Researcher: A phenylalanine sits on a target helix near a glutamate and an arginine, so this site mixes greasy surface with charge. The target is YhcF, a GntR-family transcriptional regulator from Modestobacter, and the design is a 65-residue minibinder.

Target sequence: MNEDAGPIFRQIAVQLEDAIVDGSLAEESQAPSSNELAAFHRINPATAAKGLNQLVSDGVLYKRRGVGMFVATGAREQLLKRRRSEFADQYLTPLLAEADKVGITVAEIATMLQERGGRS

Starting binder: PLSPRVRRAIREFREGVRDFLEALRERLEKMAGDPEAARKHAKSQLGWLASPRRNFLRYIRRLQQ

The predicted pose of the binder on its target:
């Protein structure tokens, strides 16, 4: 845990989500245990478990009694869909609010995006 | 020469990997009675490890400019 980007258990959950999204941790495979995560991140196992349990609550992982936690089928698509959905609220809504305050029109924003995002 | 911040980050990452592999080894020893389950768990955990390793390498590259 190298960055203070929020609660450690949340950073654990995000790291696992990244592994699912990039394919390093396959759907229906076993996720690292709380003890294995605690060893890797050098944190309290309870904190690692909290991160895993958040993913169970989100439907990204599921528990098999006495065995451990596994990546749910469809988890990768669910995570990508959520990130797309949150993209507008996290980035576009504040952008449009600020643009309105300073008198930048949507057409001007589109031009700015073309100049920056259309670079190739 | 690497900055103290980068040297600490590398040391901590290496220690984390070492401790993870030891925890994995201990888990696999407890699974000796079910070799198929042990192989599956090992493959999954080594697969998972690729993600934080990739993120760590990006982080180090960013710190070095």
């Amino acid at each position: 845990m190298n960055e203070d980007a929020g609660p450690i258990f949340r950073q654990i959950a995000v790291q696992l989500e990244d592994a699912i999204v990039d394919g390093s941790l396959a759907e229906e495979s076993q996720a690292p245990s709380s003890n294995e995560l605690a060893a890797f991140h050098r944190i309290n196992p309870a904190t690692a478990a909290k991160g895993l349990n958040q993913l169970v609550s989100d439907g990204v992982l599921y528990k098999r009694r006495g065995v451990g936690m596994f990546v749910a089928t469809g988890a990768r698509e669910q995570l990508l869909k959520r990130r797309r959905s949150e993209f507008a609220d996290q980035y576009l809504t504040p952008l449009l609010a600020e643009a309105d305050k300073v008198g930048i029109t949507v057409a001007e924003i589109a031009t700015m995006l073309q100049e920056r995002g259309g670079r190739s | 020469p690497l900055s103290p911040r980068v040297r600490r980050a590398i040391r901590e990452f290496r220690e984390g990997v070492r401790d993870f592999l030891e925890a994995l080894r201990e888990r696999l020893e407890k699974m000796a009675g079910d070799p198929e389950a042990a192989r599956k768990h090992a493959k999954s955990q080594l697969g998972w490890l690729a993600s934080p390793r990739r993120n760590f390498l990006r982080y180090i590259r960013r710190l070095q400019q």

Modeller: Every structure and outcome here is computed, with no binding measurements behind it.

Researcher: The starting binder is our baseline. Its Phe13, in helix 1, rests against that phenylalanine, target Phe40. Is F13D expected to enhance or reduce affinity?

Modeller: Expected to reduce it greatly. The candidate has no reliable placement on the target, probably because a carboxylate makes a poor partner for a hydrophobic ring.

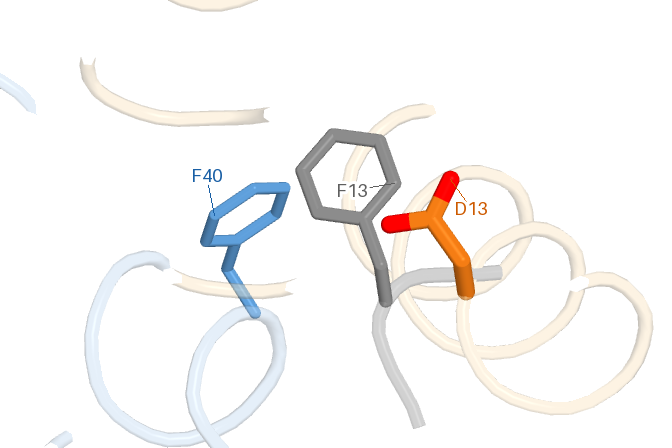
F13D, with the old side chain gray, the new one orange and target Phe40 blue. Here and below, any dashes link polar atoms that lie close in one sampled model; the text counts only contacts that most of the models share.

Researcher: Binder His41, in helix 2, lies against target Gln30 and hydrogen-bonds to it and Glu36. With H41R, should we expect improvement?

Modeller: No, expect a steep decline, with no dependable binding mode. Arginine's charge complements glutamate, but its long, flexible chain may be no substitute for a ring.

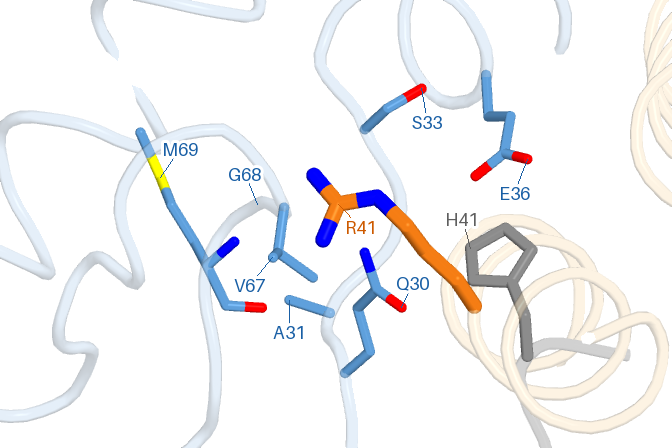
H41R laid onto the earlier pose, near target Gln30, Ser33 and Glu36.

Researcher: Binder Glu15, in helix 1, forms a salt bridge with target Arg42. How do you rate E15W?

Modeller: Harmful, most likely. Tryptophan only grazes Arg42, and binder Trp48 loses its hydrogen bond to target Gln15. Giving up a charge pair for so little packing may explain the drop.

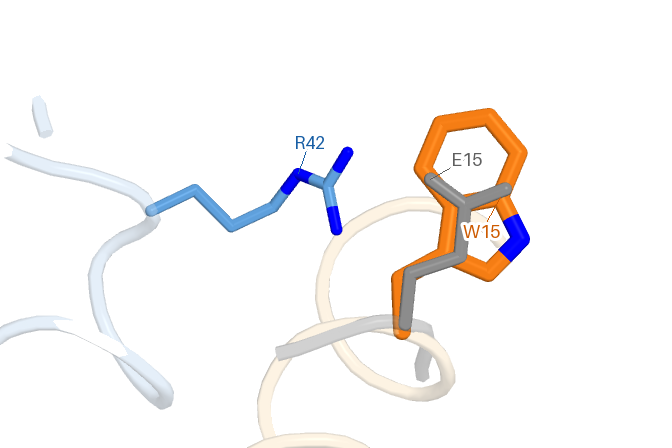
E15W beside target Arg42.

Researcher: Binder Gln45, in helix 2, hydrogen-bonds to the target's Gln30 backbone and touches Pro32. Does Q45L sacrifice binding strength?

Modeller: Yes, a large loss is predicted, and the binder's position becomes uncertain. Leucine cannot hydrogen-bond through its side chain, which may leave polar target groups unsatisfied.

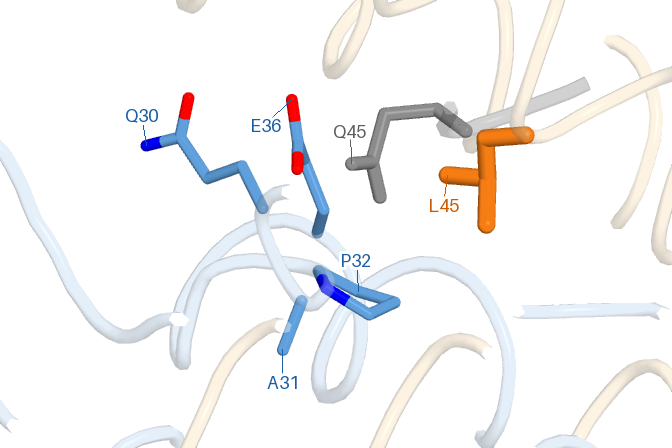
Q45L laid onto the earlier pose, near target Gln30, Pro32 and Glu36.

Researcher: Binder Trp48, in helix 2, nestles among target Gln15, Leu16, Leu25, Pro32, Leu37 and Phe40. It hydrogen-bonds to Gln15 and, backbone to backbone, to Ser24. Should W48N raise or lower affinity?

Modeller: It is expected to lower it sharply. No convincing complex emerges, presumably because asparagine is too small and polar for this mostly hydrophobic pocket.

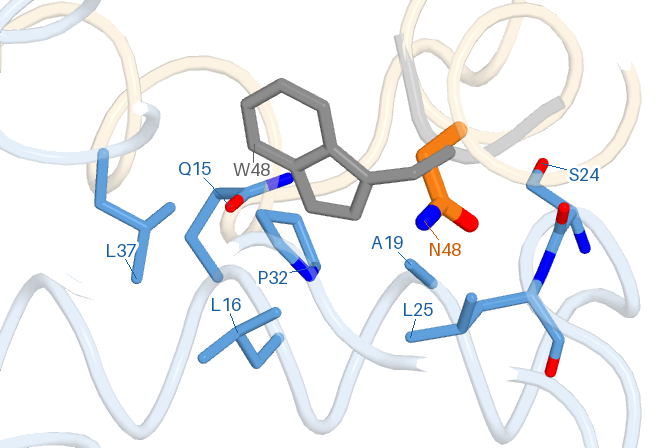
W48N laid onto the earlier pose, among target Leu16, Leu25, Pro32 and Leu37.

Researcher: Binder Ser51, in helix 2, touches target Ala19. If we introduce S51W, should the binder improve?

Modeller: No, expect a large decline. Tryptophan reaches target Gln15, Asp18, Ala19 and Ser24 and hydrogen-bonds to Asp22. However, binder Trp48 loses its hold on Gln15, and binder Glu15 its salt bridge. The bulk may shift the binder, gaining local contact at the cost of overall fit.

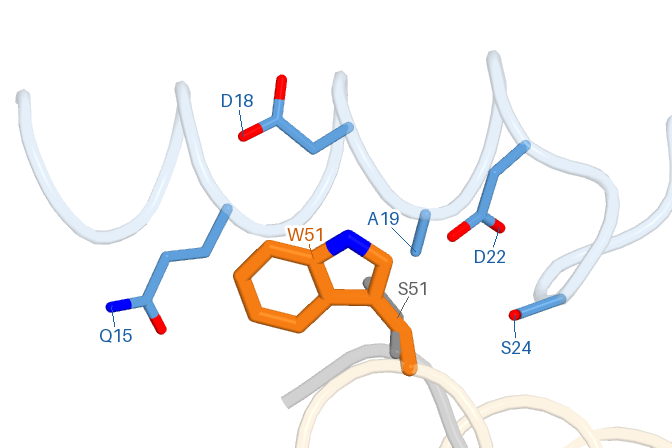
S51W with target Gln15, Asp18, Ala19, Asp22 and Ser24.

Researcher: Binder Val6, in helix 1, makes no lasting contact with the target. How would you rate V6I?

Modeller: Neutral, most likely. Isoleucine also stays out of the interface, which probably explains it. The baseline keeps valine.

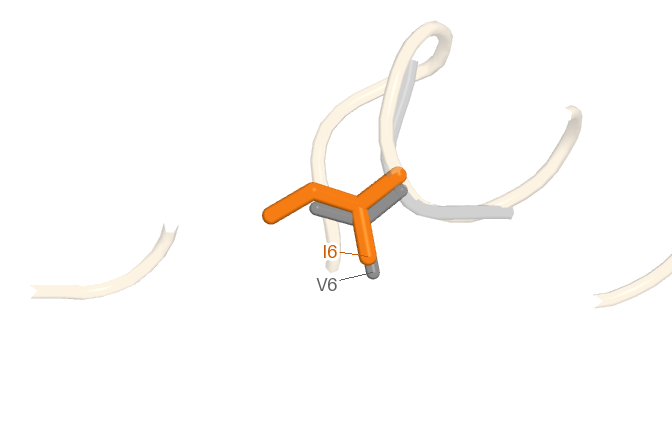
V6I, with no target residue close enough to draw.

Researcher: Binder Arg27, in helix 1, hydrogen-bonds to the backbone of target Val67, in a strand. Does R27T cost binding strength?

Modeller: Yes, the predicted cost is heavy, and the candidate cannot be placed reliably. Threonine is probably too short to reach that backbone.

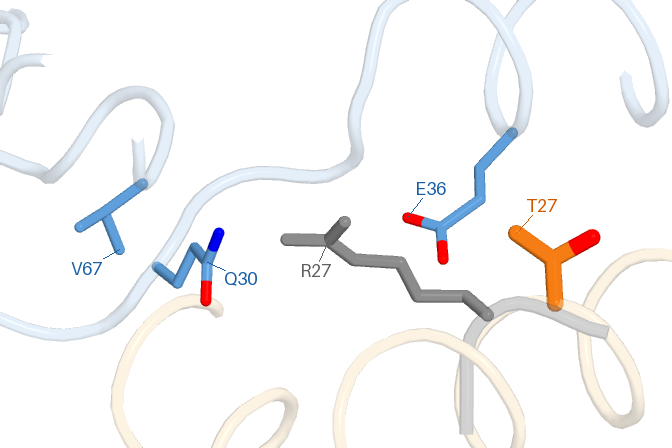
R27T laid onto the earlier pose, near target Gln30, Glu36 and Val67.

Researcher: Return to binder His41, the partner of target Gln30 and Glu36. Is H41Y expected to enhance or reduce affinity?

Modeller: Expected to enhance it, and this candidate becomes the baseline. Tyrosine lies against both residues and hydrogen-bonds to Glu36, though no longer to Gln30. Its larger ring seems to add packing while still offering a donor.

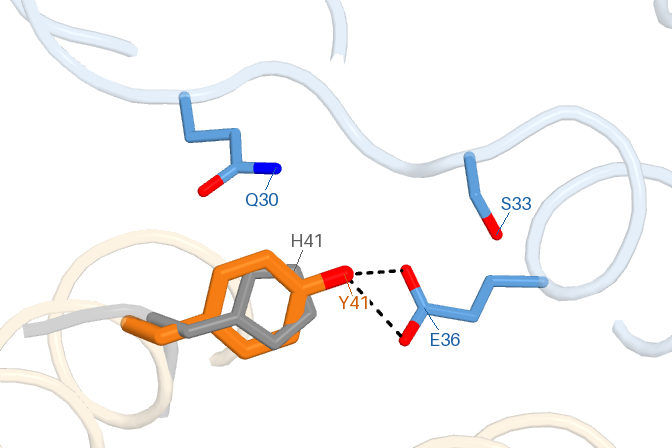
H41Y with target Gln30, Ser33 and Glu36.

Researcher: Y41D replaces that ring against target Gln30 and Glu36 with aspartate. Should we expect improvement?

Modeller: No, expect a severe decline, without a trustworthy arrangement of the chains. Aspartate likely forfeits the packing and repels Glu36.

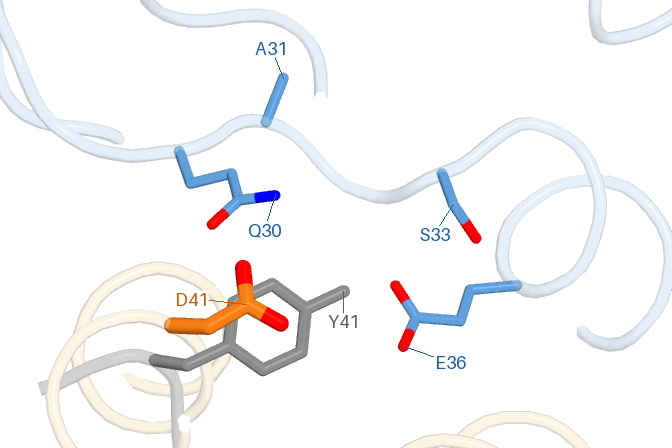
Y41D laid onto the earlier pose, near target Gln30, Ser33 and Glu36.

Researcher: Binder Gln45 still meets the target's Gln30 backbone and Pro32. Rate Q45S.

Modeller: Beneficial, most likely, and it joins H41Y in the baseline. Serine trades those contacts for a hydrogen bond to target Glu36. Binder Leu24 now touches Glu36 too, and Tyr41 bonds to the target's Ser33 backbone. A smaller polar residue may let its neighbours settle closer.

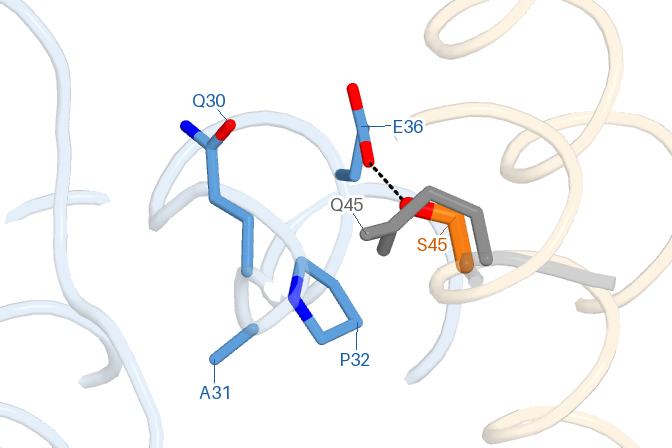
Q45S with target Gln30, Ala31, Pro32 and Glu36.

Researcher: Binder Asp19, in helix 1, touches target Ala39 and forms a salt bridge with Arg42. Does D19N sacrifice strength?

Modeller: No, predicted strength is preserved. Asparagine keeps the Ala39 contact and loses the bridge, but binder Arg18 also no longer sits near Arg42. Reduced repulsion may offset the lost attraction. Asp19 stays.

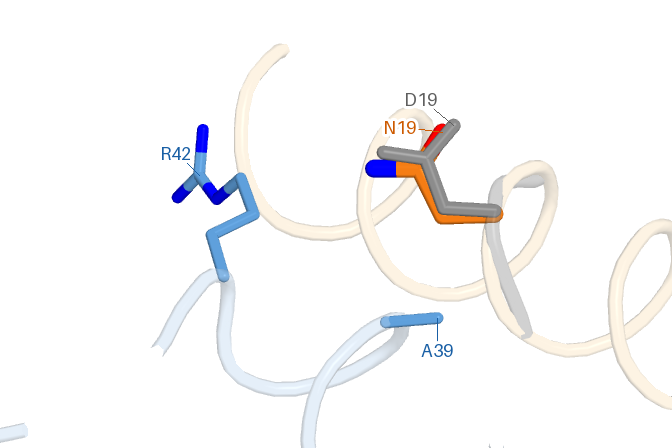
D19N with target Ala39 and Arg42.

Researcher: Binder Ser45 hydrogen-bonds to target Glu36. Should S45H strengthen or weaken binding?

Modeller: It is expected to weaken it greatly. Histidine keeps that bond, adds one to the target's Ala31 backbone and touches Gln30 and Pro32. Yet binder Leu24 leaves Glu36, and binder Arg27 and Tyr41 lose their bonds to the target backbone. The rigid ring may act as a wedge.

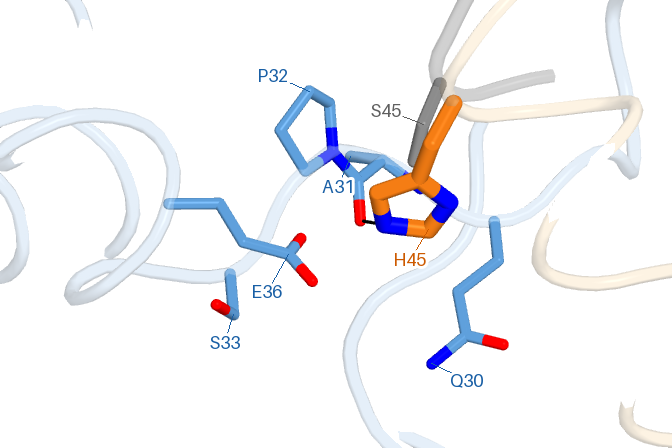
S45H with target Gln30, Ala31, Pro32 and Glu36.

Researcher: In this baseline, binder Trp48 contacts target Leu25, Pro32, Leu37 and Phe40. Would W48F improve the binder?

Modeller: No, expect no meaningful difference. Phenylalanine sits against target Gln15, Leu16, Ala19, Pro32 and Leu37. Binder Ser51 gains a hydrogen bond to the Ala19 backbone, and binder Asn55 one to target Asp18. The pocket apparently accepts either aromatic group. The baseline retains tryptophan.

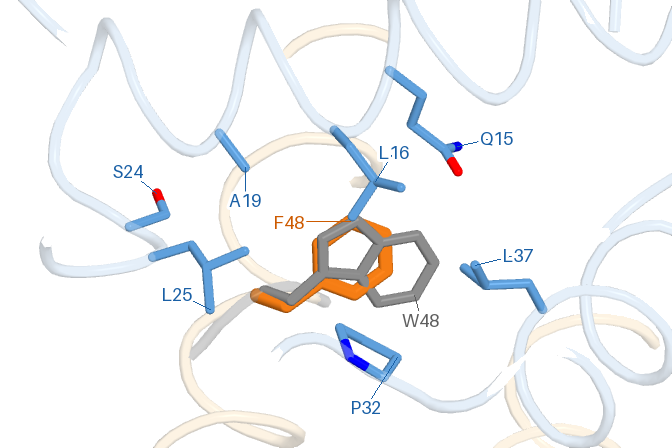
W48F among target Gln15, Leu16, Ala19, Leu25, Pro32 and Leu37.

Researcher: Binder Phe20, in helix 1, leans on target Glu36 and Phe40. What is your rating of F20H?

Modeller: Very harmful, most likely. Histidine keeps both contacts and hydrogen-bonds to the Glu36 backbone, while binder Ser44 gains a bond to target Ser29. But binder Leu24 parts from Glu36, and binder Ser51 loses a bond to target Asp22. The contacts hardly explain so large a drop; perhaps the spot needs a nonpolar ring.

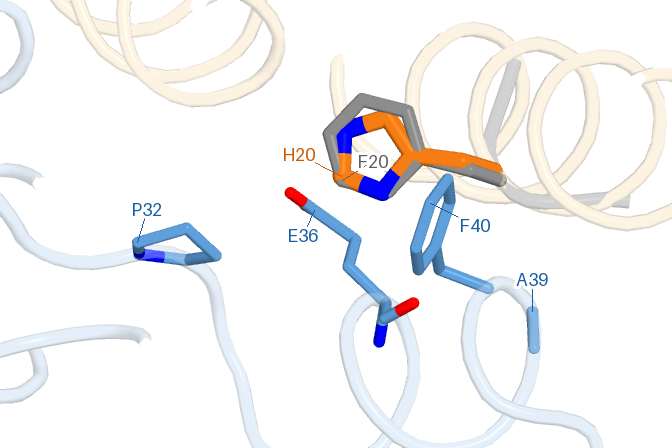
F20H with target Pro32, Glu36, Ala39 and Phe40.

Researcher: Binder Tyr41 lies against target Gln30 and Glu36, hydrogen-bonding to Glu36 and the Ser33 backbone. Does Y41L give up strength?

Modeller: Yes, a great deal in the prediction, which yields no well-defined complex. Leucine has neither ring nor hydroxyl, suggesting that hydrophobicity alone is insufficient here.

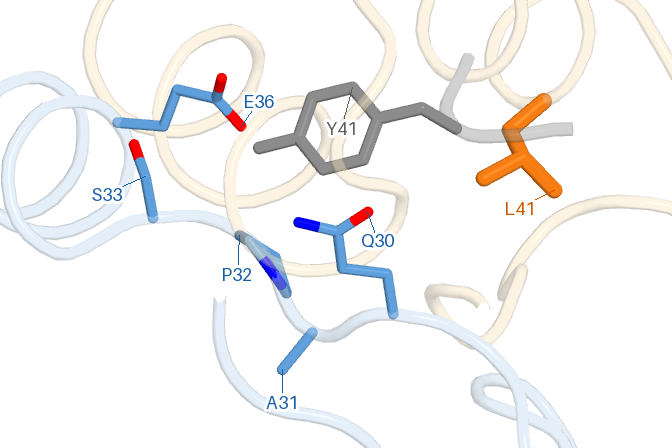
Y41L laid onto the earlier pose, near target Gln30, Ser33 and Glu36.

Researcher: F20R changes the binder ring resting on target Glu36 and Phe40 to arginine. Is that expected to enhance or reduce affinity?

Modeller: Expected to reduce it drastically, leaving the binding mode unresolved. Even with glutamate nearby, a charged chain probably cannot replace nonpolar packing, consistent with the histidine result here.

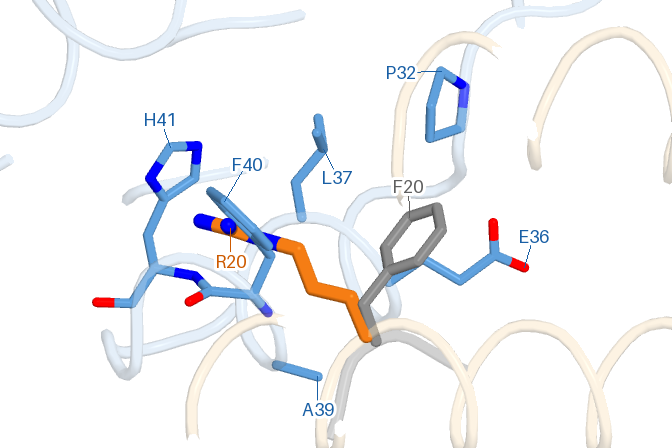
F20R laid onto the earlier pose, near target Glu36, Leu37 and Phe40.

Researcher: Which candidate is best overall?

Modeller: H41Y/Q45S, predicted to be far better than the start, with a confidently modelled interface.

Its sequence: PLSPRVRRAIREFREGVRDFLEALRERLEKMAGDPEAARKYAKSSLGWLASPRRNFLRYIRRLQQ

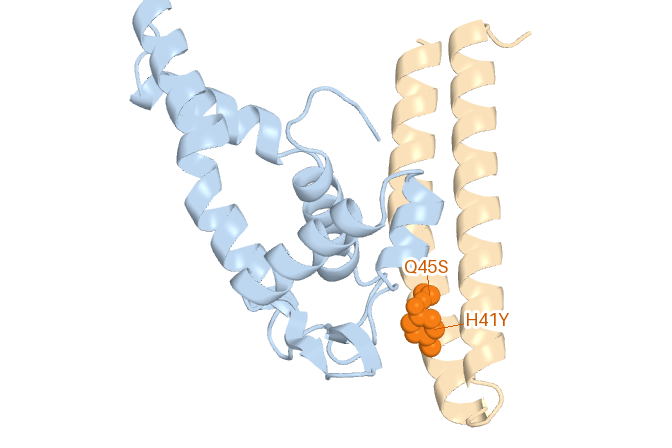
The final complex, with the target pale blue, the binder pale orange and the H41Y/Q45S side chains as orange spheres.

Researcher: What does this target want from a binder?

Modeller: The predictions favor nonpolar rings at binder positions 13 and 20 against target Phe40, and tryptophan or phenylalanine at 48 in the pocket by target Pro32 and Leu37. Around target Glu36, they favor a hydrogen-bonding ring at binder position 41 and a small polar residue at 45, with tyrosine and serine the best of those tried. Binder Arg27 appears worth keeping for its reach to the target's Val67 backbone, whereas the charge at binder position 19 looks dispensable.

They disfavor polar replacements at binder positions 13, 20 and 48, losing the ring at 41, leucine or histidine at 45, and tryptophan at 15 or 51. Extra contacts at one position can accompany weaker predicted binding, so judge each change by how the whole interface fits.